The target was a MIP18 family-like domain-containing protein from Alphaproteobacteria.

Target sequence: MNDPQEPMEGTPLIAPSTTDHPLYDAVTEACRGVYDPEIPVNIYDLGLIYTVDISPENEVKIVMTLTAPGCPVAGEMPGWVADAVEPLDGVKQVDVQLTWEPPWGMDMMSDEARLELGFM

Starting minibinder sequence (89 residues): SDEARLRRYKRRFRRMLKILKRKLSPEEFRVMKEIYDMVMNGASEEEAKRFLKNQGLPEETYEKLERVYEIIYPRYYRFLERRRRRARQ

Predicted structure:
């Protein structure tokens, strides 16, 4: 293939996601409502959401990470994401999975996050 | 689909304009807002970059806004080019 796929938002989602699913935009927007307690940017724009998979039956699977493994809220943040997505109209089930591979880095932030943090 | 991607770009640009309004001086924001309007009305990437260069900005300000431009627009223009290639086929 000589026409490589490029991420739309400049880095978030490091693996293929169900971007054409009707619920995709609502799910990713809900993730933008969840904030990192240390960095004043939502977790989607930080690049903490690695994939968003939505089945034809509207079951949402999110794979995410955290900025550091020792973060005091590590056990809580997947629940915050699930709480943001679960009430969306049409969503049947939400499963949020933590991963540490690949490790998060600042190069995973969206363009919005870079502008917000002044890394221009 | 290309239509969904266009809608997502428009939302993304609106989010980035809100951030820029907070982060840039009024003069800097005016320049970037004019670039946004040019891009949304079909200006080429060359035309947008030429406009920025021709604003008579101090060198440090020009370099700052050029970096802002390079964060926001090149990916969008690559998407438009791919879309145009598909439309010709």

All structures and binding effects described here were computed, and experiments would be needed to confirm them.

The first trial put R8P and Y9I into the binder's helix 1, and predicted binding fell. Binder Arg8 had rested against target Met8, Thr19 and Tyr24, with a hydrogen bond to the Thr19 backbone and a salt bridge to Asp25, while binder Tyr9 had leaned on target Met8. Neither replacement held a lasting contact, and the binder shifted on the target. Proline may also have disturbed the helix. The starting design remained the current lead.

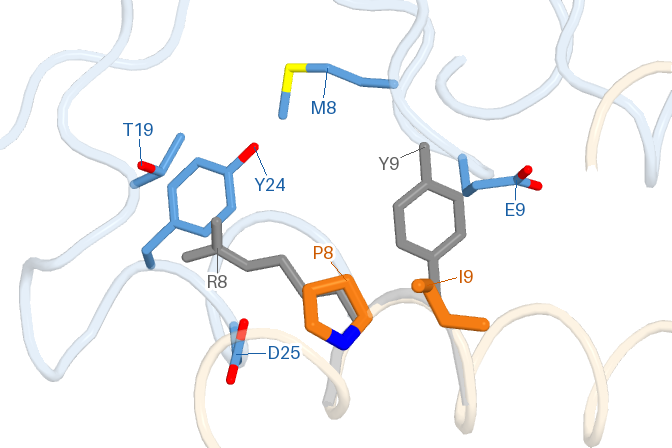
R8P and Y9I near target Met8, Glu9, Thr19, Tyr24 and Asp25, with old side chains in gray, new ones in orange and target residues in blue. Dashes in these pictures mark polar contacts in a single prediction; the text goes by what most predictions agree on, which may be fewer bonds.

When R8Y and R75N were included in trial 2, the binder was predicted to underperform the current lead by a wide margin. Binder Tyr8 lay against target Met8 and Thr11 but did not reproduce the arginine's polar bonds. In helix 4, Asn75 touched target Glu9, whereas Arg75 had paired with target Glu6 and Asp111. Removing positive charge opposite these acidic residues was a plausible cause.

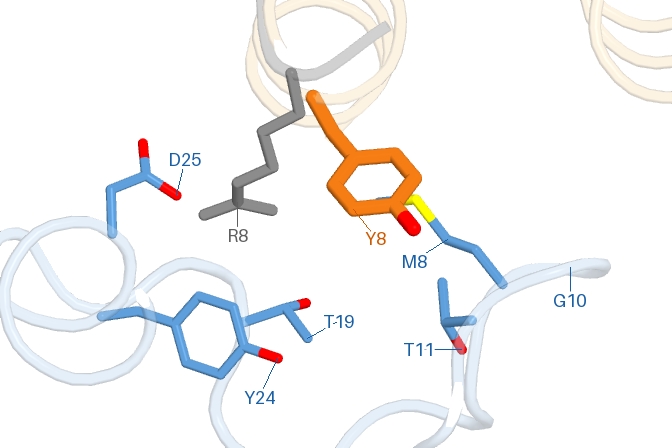
R8Y beside target Met8, Thr11, Thr19, Tyr24 and Asp25.

In terms of predicted binding, R12P with R75N in trial 3 was a large step backward. Binder Arg12 had formed salt bridges with target Asp111 and Glu112, and Arg75 with target Glu6 and Asp111. The variant could not be placed reliably, so its contacts were unknown. Proline lacks the backbone hydrogen that a helix relies on and may have distorted helix 1, although R75N could also have contributed.

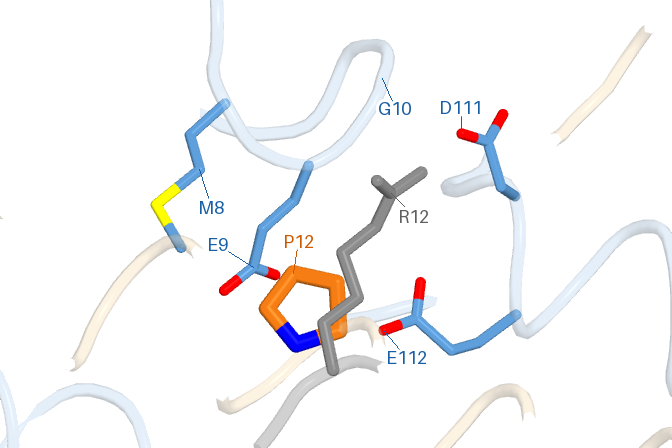
R12P, laid onto the earlier design's pose, near target Glu9, Asp111 and Glu112.

With R15Q and R67E in place in trial 4, computed binding fell sharply. Binder Arg15 had paired with target Glu9, Glu29 and Glu112 despite lying near the like charge of target Arg32; the neutral Gln15 only grazed target Glu112. Binder residues 67 and 68 both lost contact with target Met120. Together, the mutations made the binder less positive, which probably suited this acidic surface poorly.

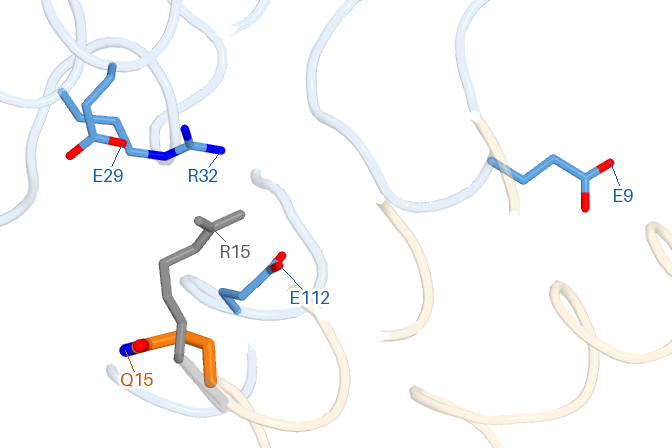
R15Q among target Glu9, Glu29, Arg32 and Glu112.

Carrying R15H and R22G in trial 5, the binder was expected to lag far behind the current lead. His15, shorter than arginine and mostly uncharged, scarcely reached target Glu112, and Gly22 gave up the salt bridge to target Glu116. Glycine may also have loosened the helix. A new pairing of binder Arg82 with target Glu9 evidently did not compensate.

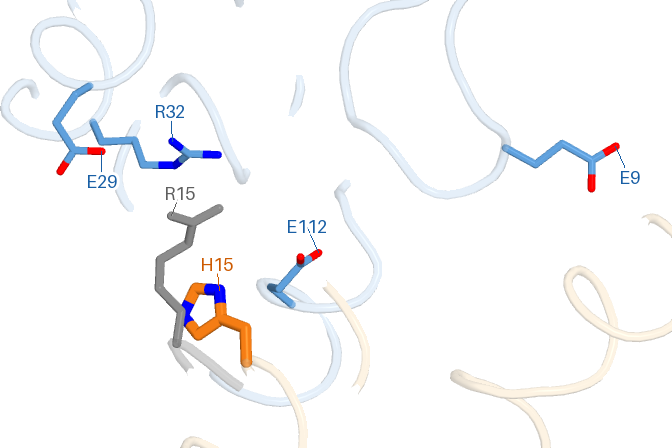
R15H with target Glu9, Glu29, Arg32 and Glu112.

For modelled binding, M16I with V68T in trial 6 was an improvement over the current lead. Binder Met16 had lain against target Asp111, Glu112 and Leu115, and Ile16 retained Glu112 and Leu115. Binder Thr68 met target Met120 as the valine had. A compact, less flexible hydrophobic side chain may have fitted better beside target Leu115, but no new contact explained the gain, and neither mutation was tested alone. Both were carried forward in the new lead.

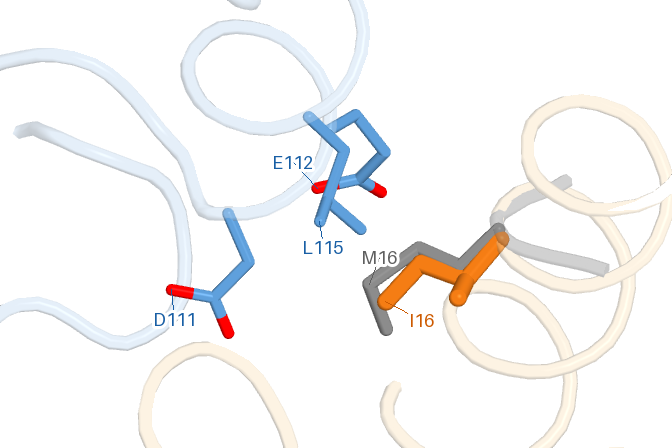
M16I next to target Asp111, Glu112 and Leu115.

Once R22Y and K64W were added in trial 7, predicted binding dropped steeply. At binder position 22, a salt bridge to target Glu116 became a hydrogen bond from an uncharged tyrosine. Nearby, binder Ile19 came away from target Glu116, and binder Leu20 from target Leu115. Trp64, like the lysine before it, only brushed target Met120. The lost charge pair and looser packing were likely contributors.

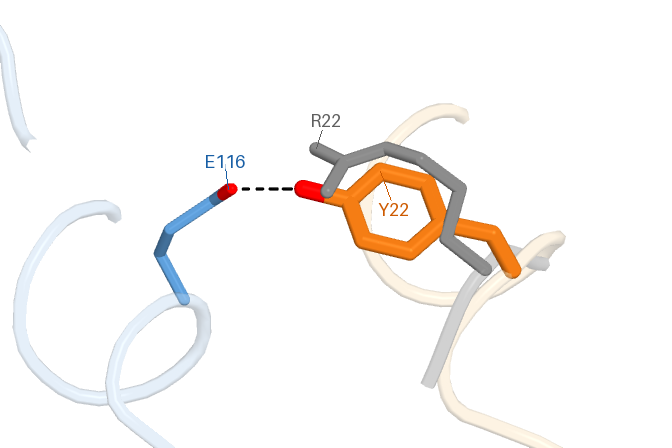
R22Y opposite target Glu116.

Trial 8 introduced R11P and I72R, and the binder was predicted to fall well short of the current lead. Binder Arg11 had paired with target Asp25, and binder Ile72 had sat against target Leu115. No dependable arrangement of the complex emerged. Either a proline within helix 1 or a charge at a hydrophobic contact could have been responsible.

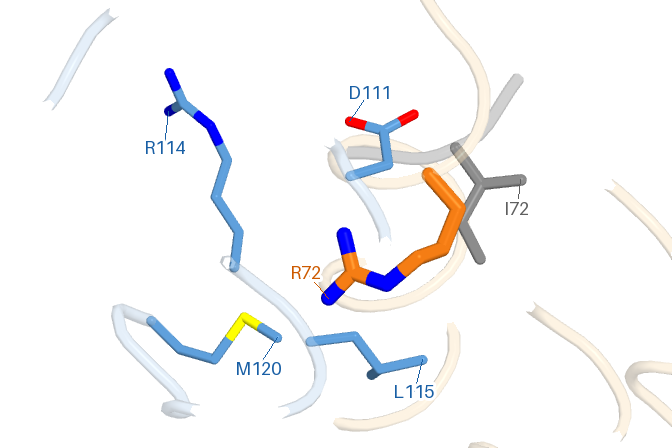
I72R near target Asp111, Arg114, Leu115 and Met120.

In computed binding, R8L with R78K in trial 9 was a major setback. Binder Leu8 kept none of the arginine's contacts, including the salt bridge to target Asp25, and binder Lys78 did not maintain the one to target Glu6. Binder Arg15 also parted from target Glu29. Proline, tyrosine and leucine had now all accompanied losses at position 8, suggesting a need for arginine's reach and charge, although each came with a second mutation.

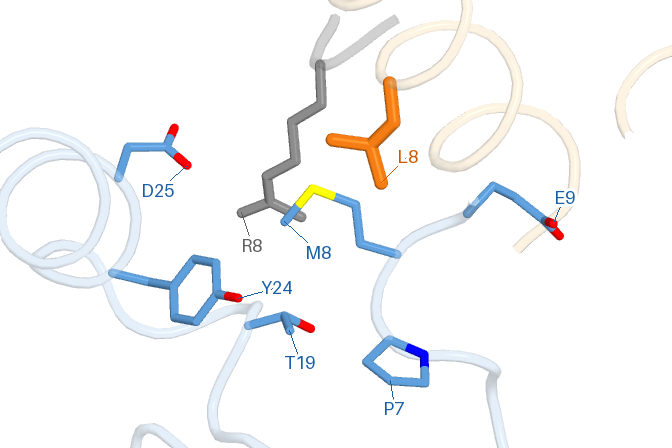
R8L alongside target Met8, Glu9, Thr19, Tyr24 and Asp25.

With R15W and L24R in trial 10, modelled binding declined greatly. In the current lead, binder Arg15 paired with target Glu29 and Glu112, while Leu24, in a binder loop, touched target Met120. The mutations put a bulky neutral ring at a charged contact and a charge at a hydrophobic one. Either mismatch could have mattered, but the variant's placement was too uncertain to show new contacts.

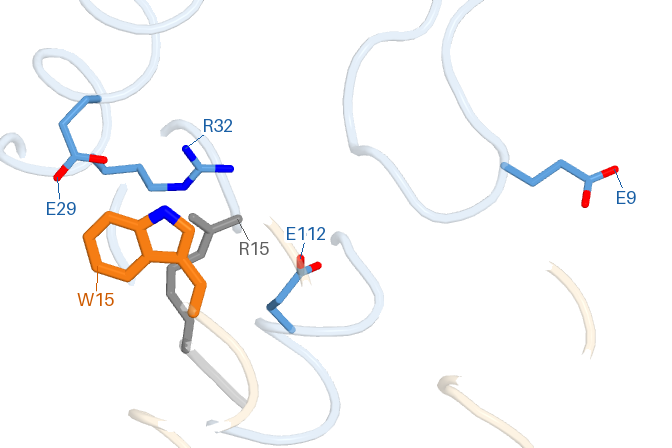
R15W amid target Glu9, Glu29, Arg32 and Glu112.

When R5Q and R75K were included in trial 11, the binder was predicted to outbind the current lead. Binder Arg5 had only skimmed target Met8, whereas Gln5 settled against target Met8 and Glu9 and hydrogen-bonded to the Glu9 backbone. Binder Lys75 lost a hydrogen bond to the target Pro7 backbone but kept the salt bridge to target Asp111, without the arginine's close approach to target Arg114. Binder Arg8 and Tyr9 also gained contact with target Glu9, and binder Arg82 paired with target Glu6. A better fit to the target loop, reduced repulsion or both may have helped. This variant became the current lead.

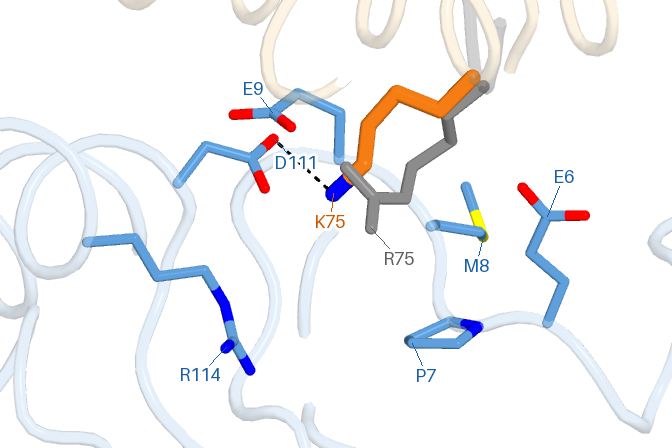
R75K near target Glu6, Pro7, Asp111 and Arg114.

In terms of predicted binding, R12Y with R82I in trial 12 was neither a gain nor a loss. Binder Arg12 had formed salt bridges with target Glu9 and Asp111; Tyr12 lay against those residues and target Glu112, and hydrogen-bonded to Asp111. Binder Ile82 kept only a marginal contact with target Glu6. The new contacts may have offset the lost charge pairs, or those pairs may have mattered little. The lead was unchanged.

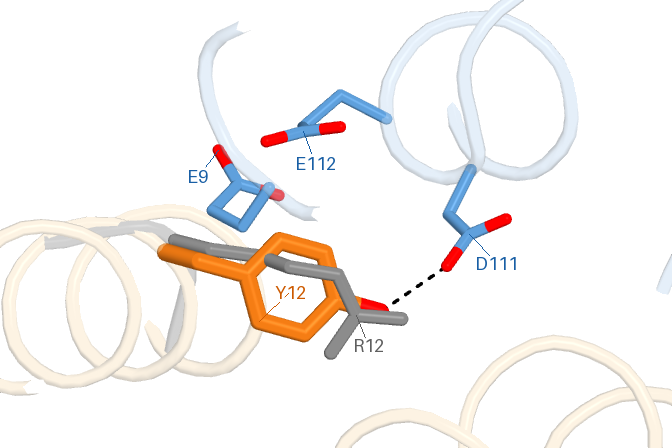
R12Y beside target Glu9, Asp111 and Glu112.

With I19W and K64R in place in trial 13, expected binding fell markedly. Binder Ile19 had fitted among target Glu112, Leu115 and Glu116. Trp19 exchanged Glu112 for target Phe119, which binder Arg64 also reached, and added a hydrogen bond to target Glu116. However, binder Leu20 lost target Leu115, and binder Arg22 lost its salt bridge to target Glu116. The large ring may have made its contacts at the expense of its neighbors.

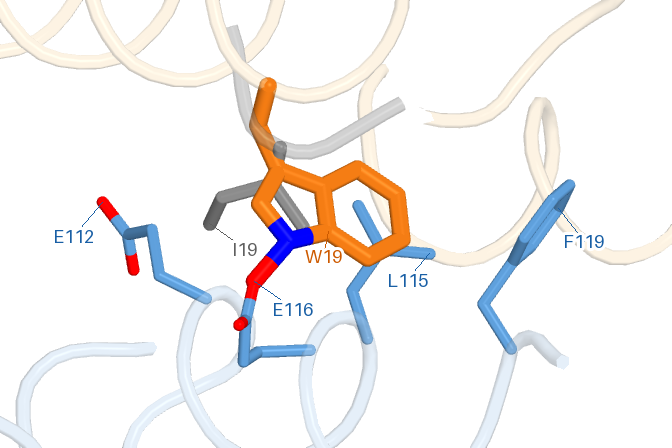
I19W among target Glu112, Leu115, Glu116 and Phe119.

Bearing L20F and I71Q in trial 14, the binder was computed to trail the current lead by a long way. Phe20 still met target Leu115, but Gln71 made only glancing contacts where the isoleucine had rested on target Asp111 and Leu115. Binder Ile72 also separated from Leu115, and binder Lys23 and Arg67 no longer lay against target Met120. Extra bulk at position 20 or polarity at position 71 probably disrupted this hydrophobic cluster.

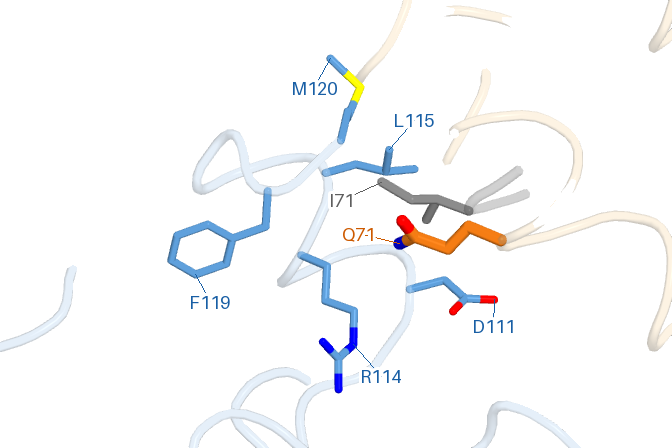
I71Q with target Asp111, Arg114, Leu115, Phe119 and Met120.

For predicted binding, Q5D with L20A in trial 15 was a long step backward. Binder Asp5 stayed against target Met8 but lost the glutamine's packing and backbone hydrogen bond with target Glu9, whose negative charge may have repelled it. Binder Ala20 no longer reached target Leu115. The two effects could not be separated.

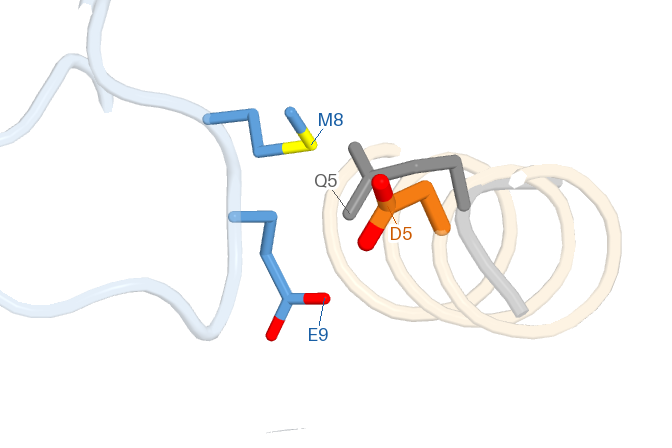
Q5D next to target Met8 and Glu9.

After K23L and L24Q were introduced in trial 16, modelled binding dropped substantially. Binder Lys23, at the end of helix 1, had hydrogen-bonded to the backbone of target Glu116 and lain against target Met120, which binder Leu24 touched lightly. The variant docked differently, with Leu23 at target Ile39, Thr67 and Trp104, and Gln24 grazing target Thr67 and Ala68. The lysine may therefore have helped hold the binder at its original site.

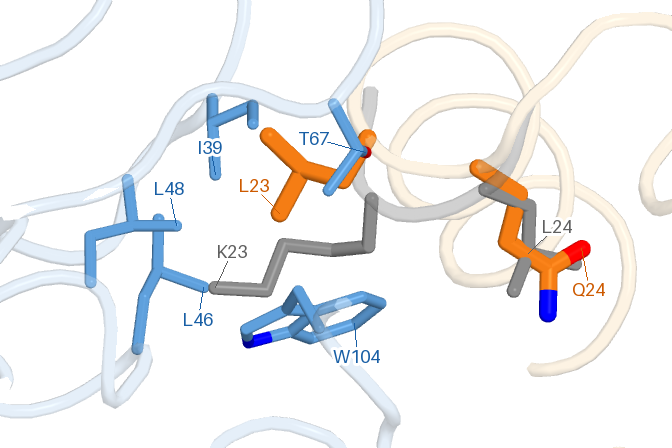
K23L and L24Q, with the old binder laid onto the new pose, near target Ile39, Thr67 and Trp104.

When R12H and R78K were included in trial 17, the binder was predicted to track the current lead closely. His12 replaced the arginine's salt bridges with hydrogen bonds to target Asp111 and Glu112. Lys78 only brushed target Pro7, and neither it nor binder Arg82 paired with target Glu6. The tolerance of R78K here suggested that R8L had been the main liability in trial 9. Neither mutation was kept.

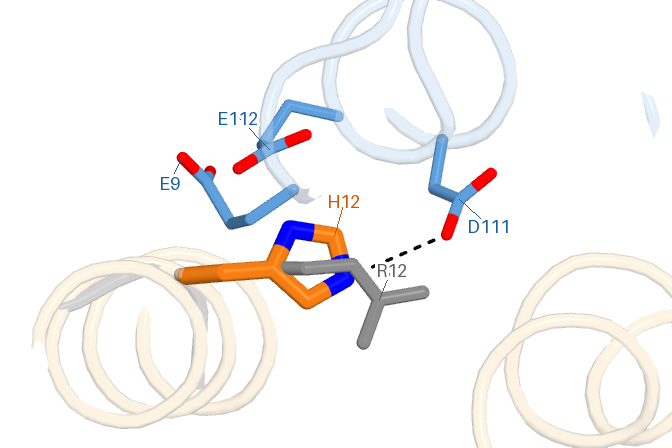
R12H facing target Glu9, Asp111 and Glu112.

In computed binding, R11A with R12A in trial 18 was about even with the current lead, which was retained. The alanines removed the salt bridges from binder position 11 to target Asp25 and from position 12 to target Glu9 and Asp111, and the only gain elsewhere was a contact between binder Arg8 and target Thr19. Both arginines thus appeared dispensable, so the losses in trials 3 and 8 more likely arose from proline or the accompanying mutations than from the missing charge at these positions.

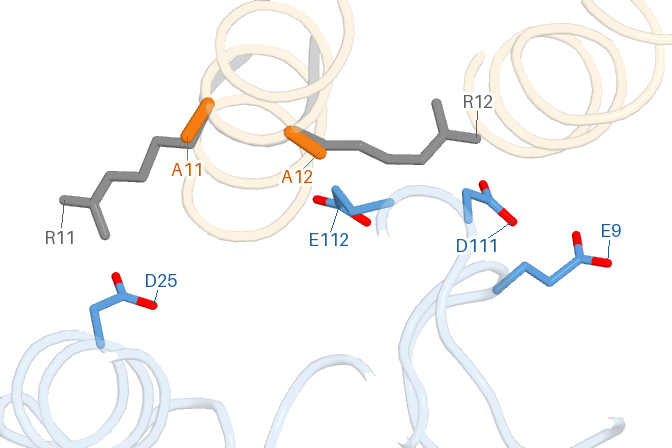
R11A and R12A near target Glu9, Asp25, Asp111 and Glu112.

With R11A and P58S in place in trial 19, predicted binding stayed level. Binder Ala11 again gave up the salt bridge to target Asp25, and position 58, in a binder loop, had no persistent contact as either proline or serine. Binder Arg8 also paired with target Asp25, which may have made Arg11 redundant. These mutations were not carried forward.

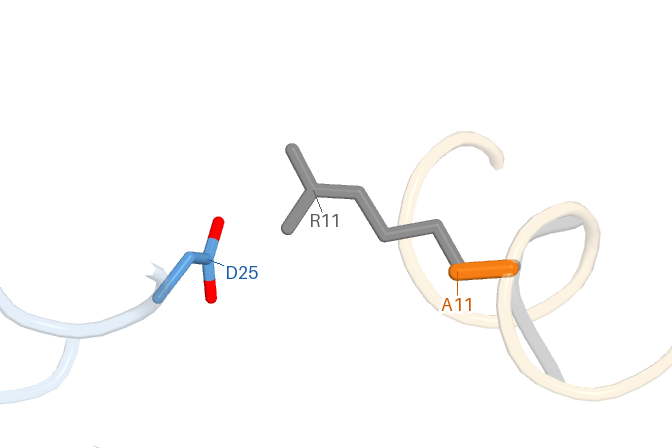
R11A opposite target Asp25.

The best design overall came from trial 11. It carried R5Q, M16I, V68T and R75K, had a confidently modelled interface and was predicted to bind far better than the starting design.

Final sequence: SDEAQLRRYKRRFRRILKILKRKLSPEEFRVMKEIYDMVMNGASEEEAKRFLKNQGLPEETYEKLERTYEIIYPKYYRFLERRRRRARQ

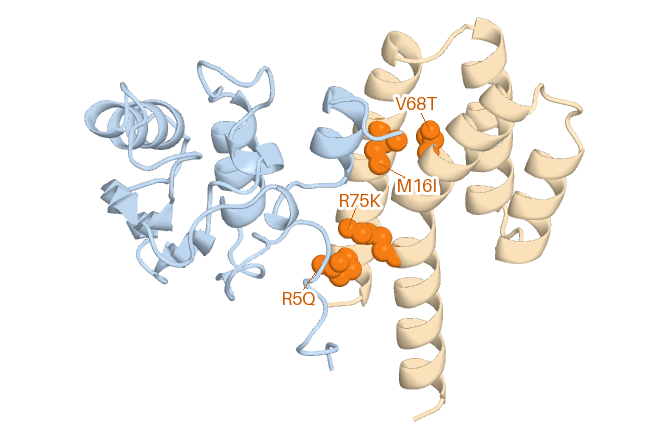
The whole final complex, with the target in pale blue, the binder in pale orange and the side chains that differ from the start as orange spheres.

Overall, the predictions favored a binder whose helices 1 and 4 combined a compact hydrophobic patch with positive charges facing the target's acidic residues. Because mutations came in pairs, the preferences of single positions remained inferences. Medium-sized aliphatic side chains at binder Ile16, Ile19, Leu20, Ile71 and Ile72 gathered around target Leu115. The charges that appeared to matter most were binder Arg8 at target Asp25, Arg15 at target Glu112, Arg22 at target Glu116 and Lys75 at target Asp111. Binder Gln5, Lys23 and Arg67 supplied long polar side chains that hydrogen-bonded to the target backbone at Glu9, Glu116 and Met120, respectively. By contrast, binder positions 11, 12, 78 and 82 could give up their salt bridges at little predicted cost.

The predictions disfavored variants with proline or glycine in the contacting stretch of helix 1, neutral residues at binder positions 8, 15, 22, 23 or 75, or acidic residues at positions 5 or 67. They also went against variants that placed aromatic, very small, polar or charged side chains in the aliphatic patch facing target Leu115.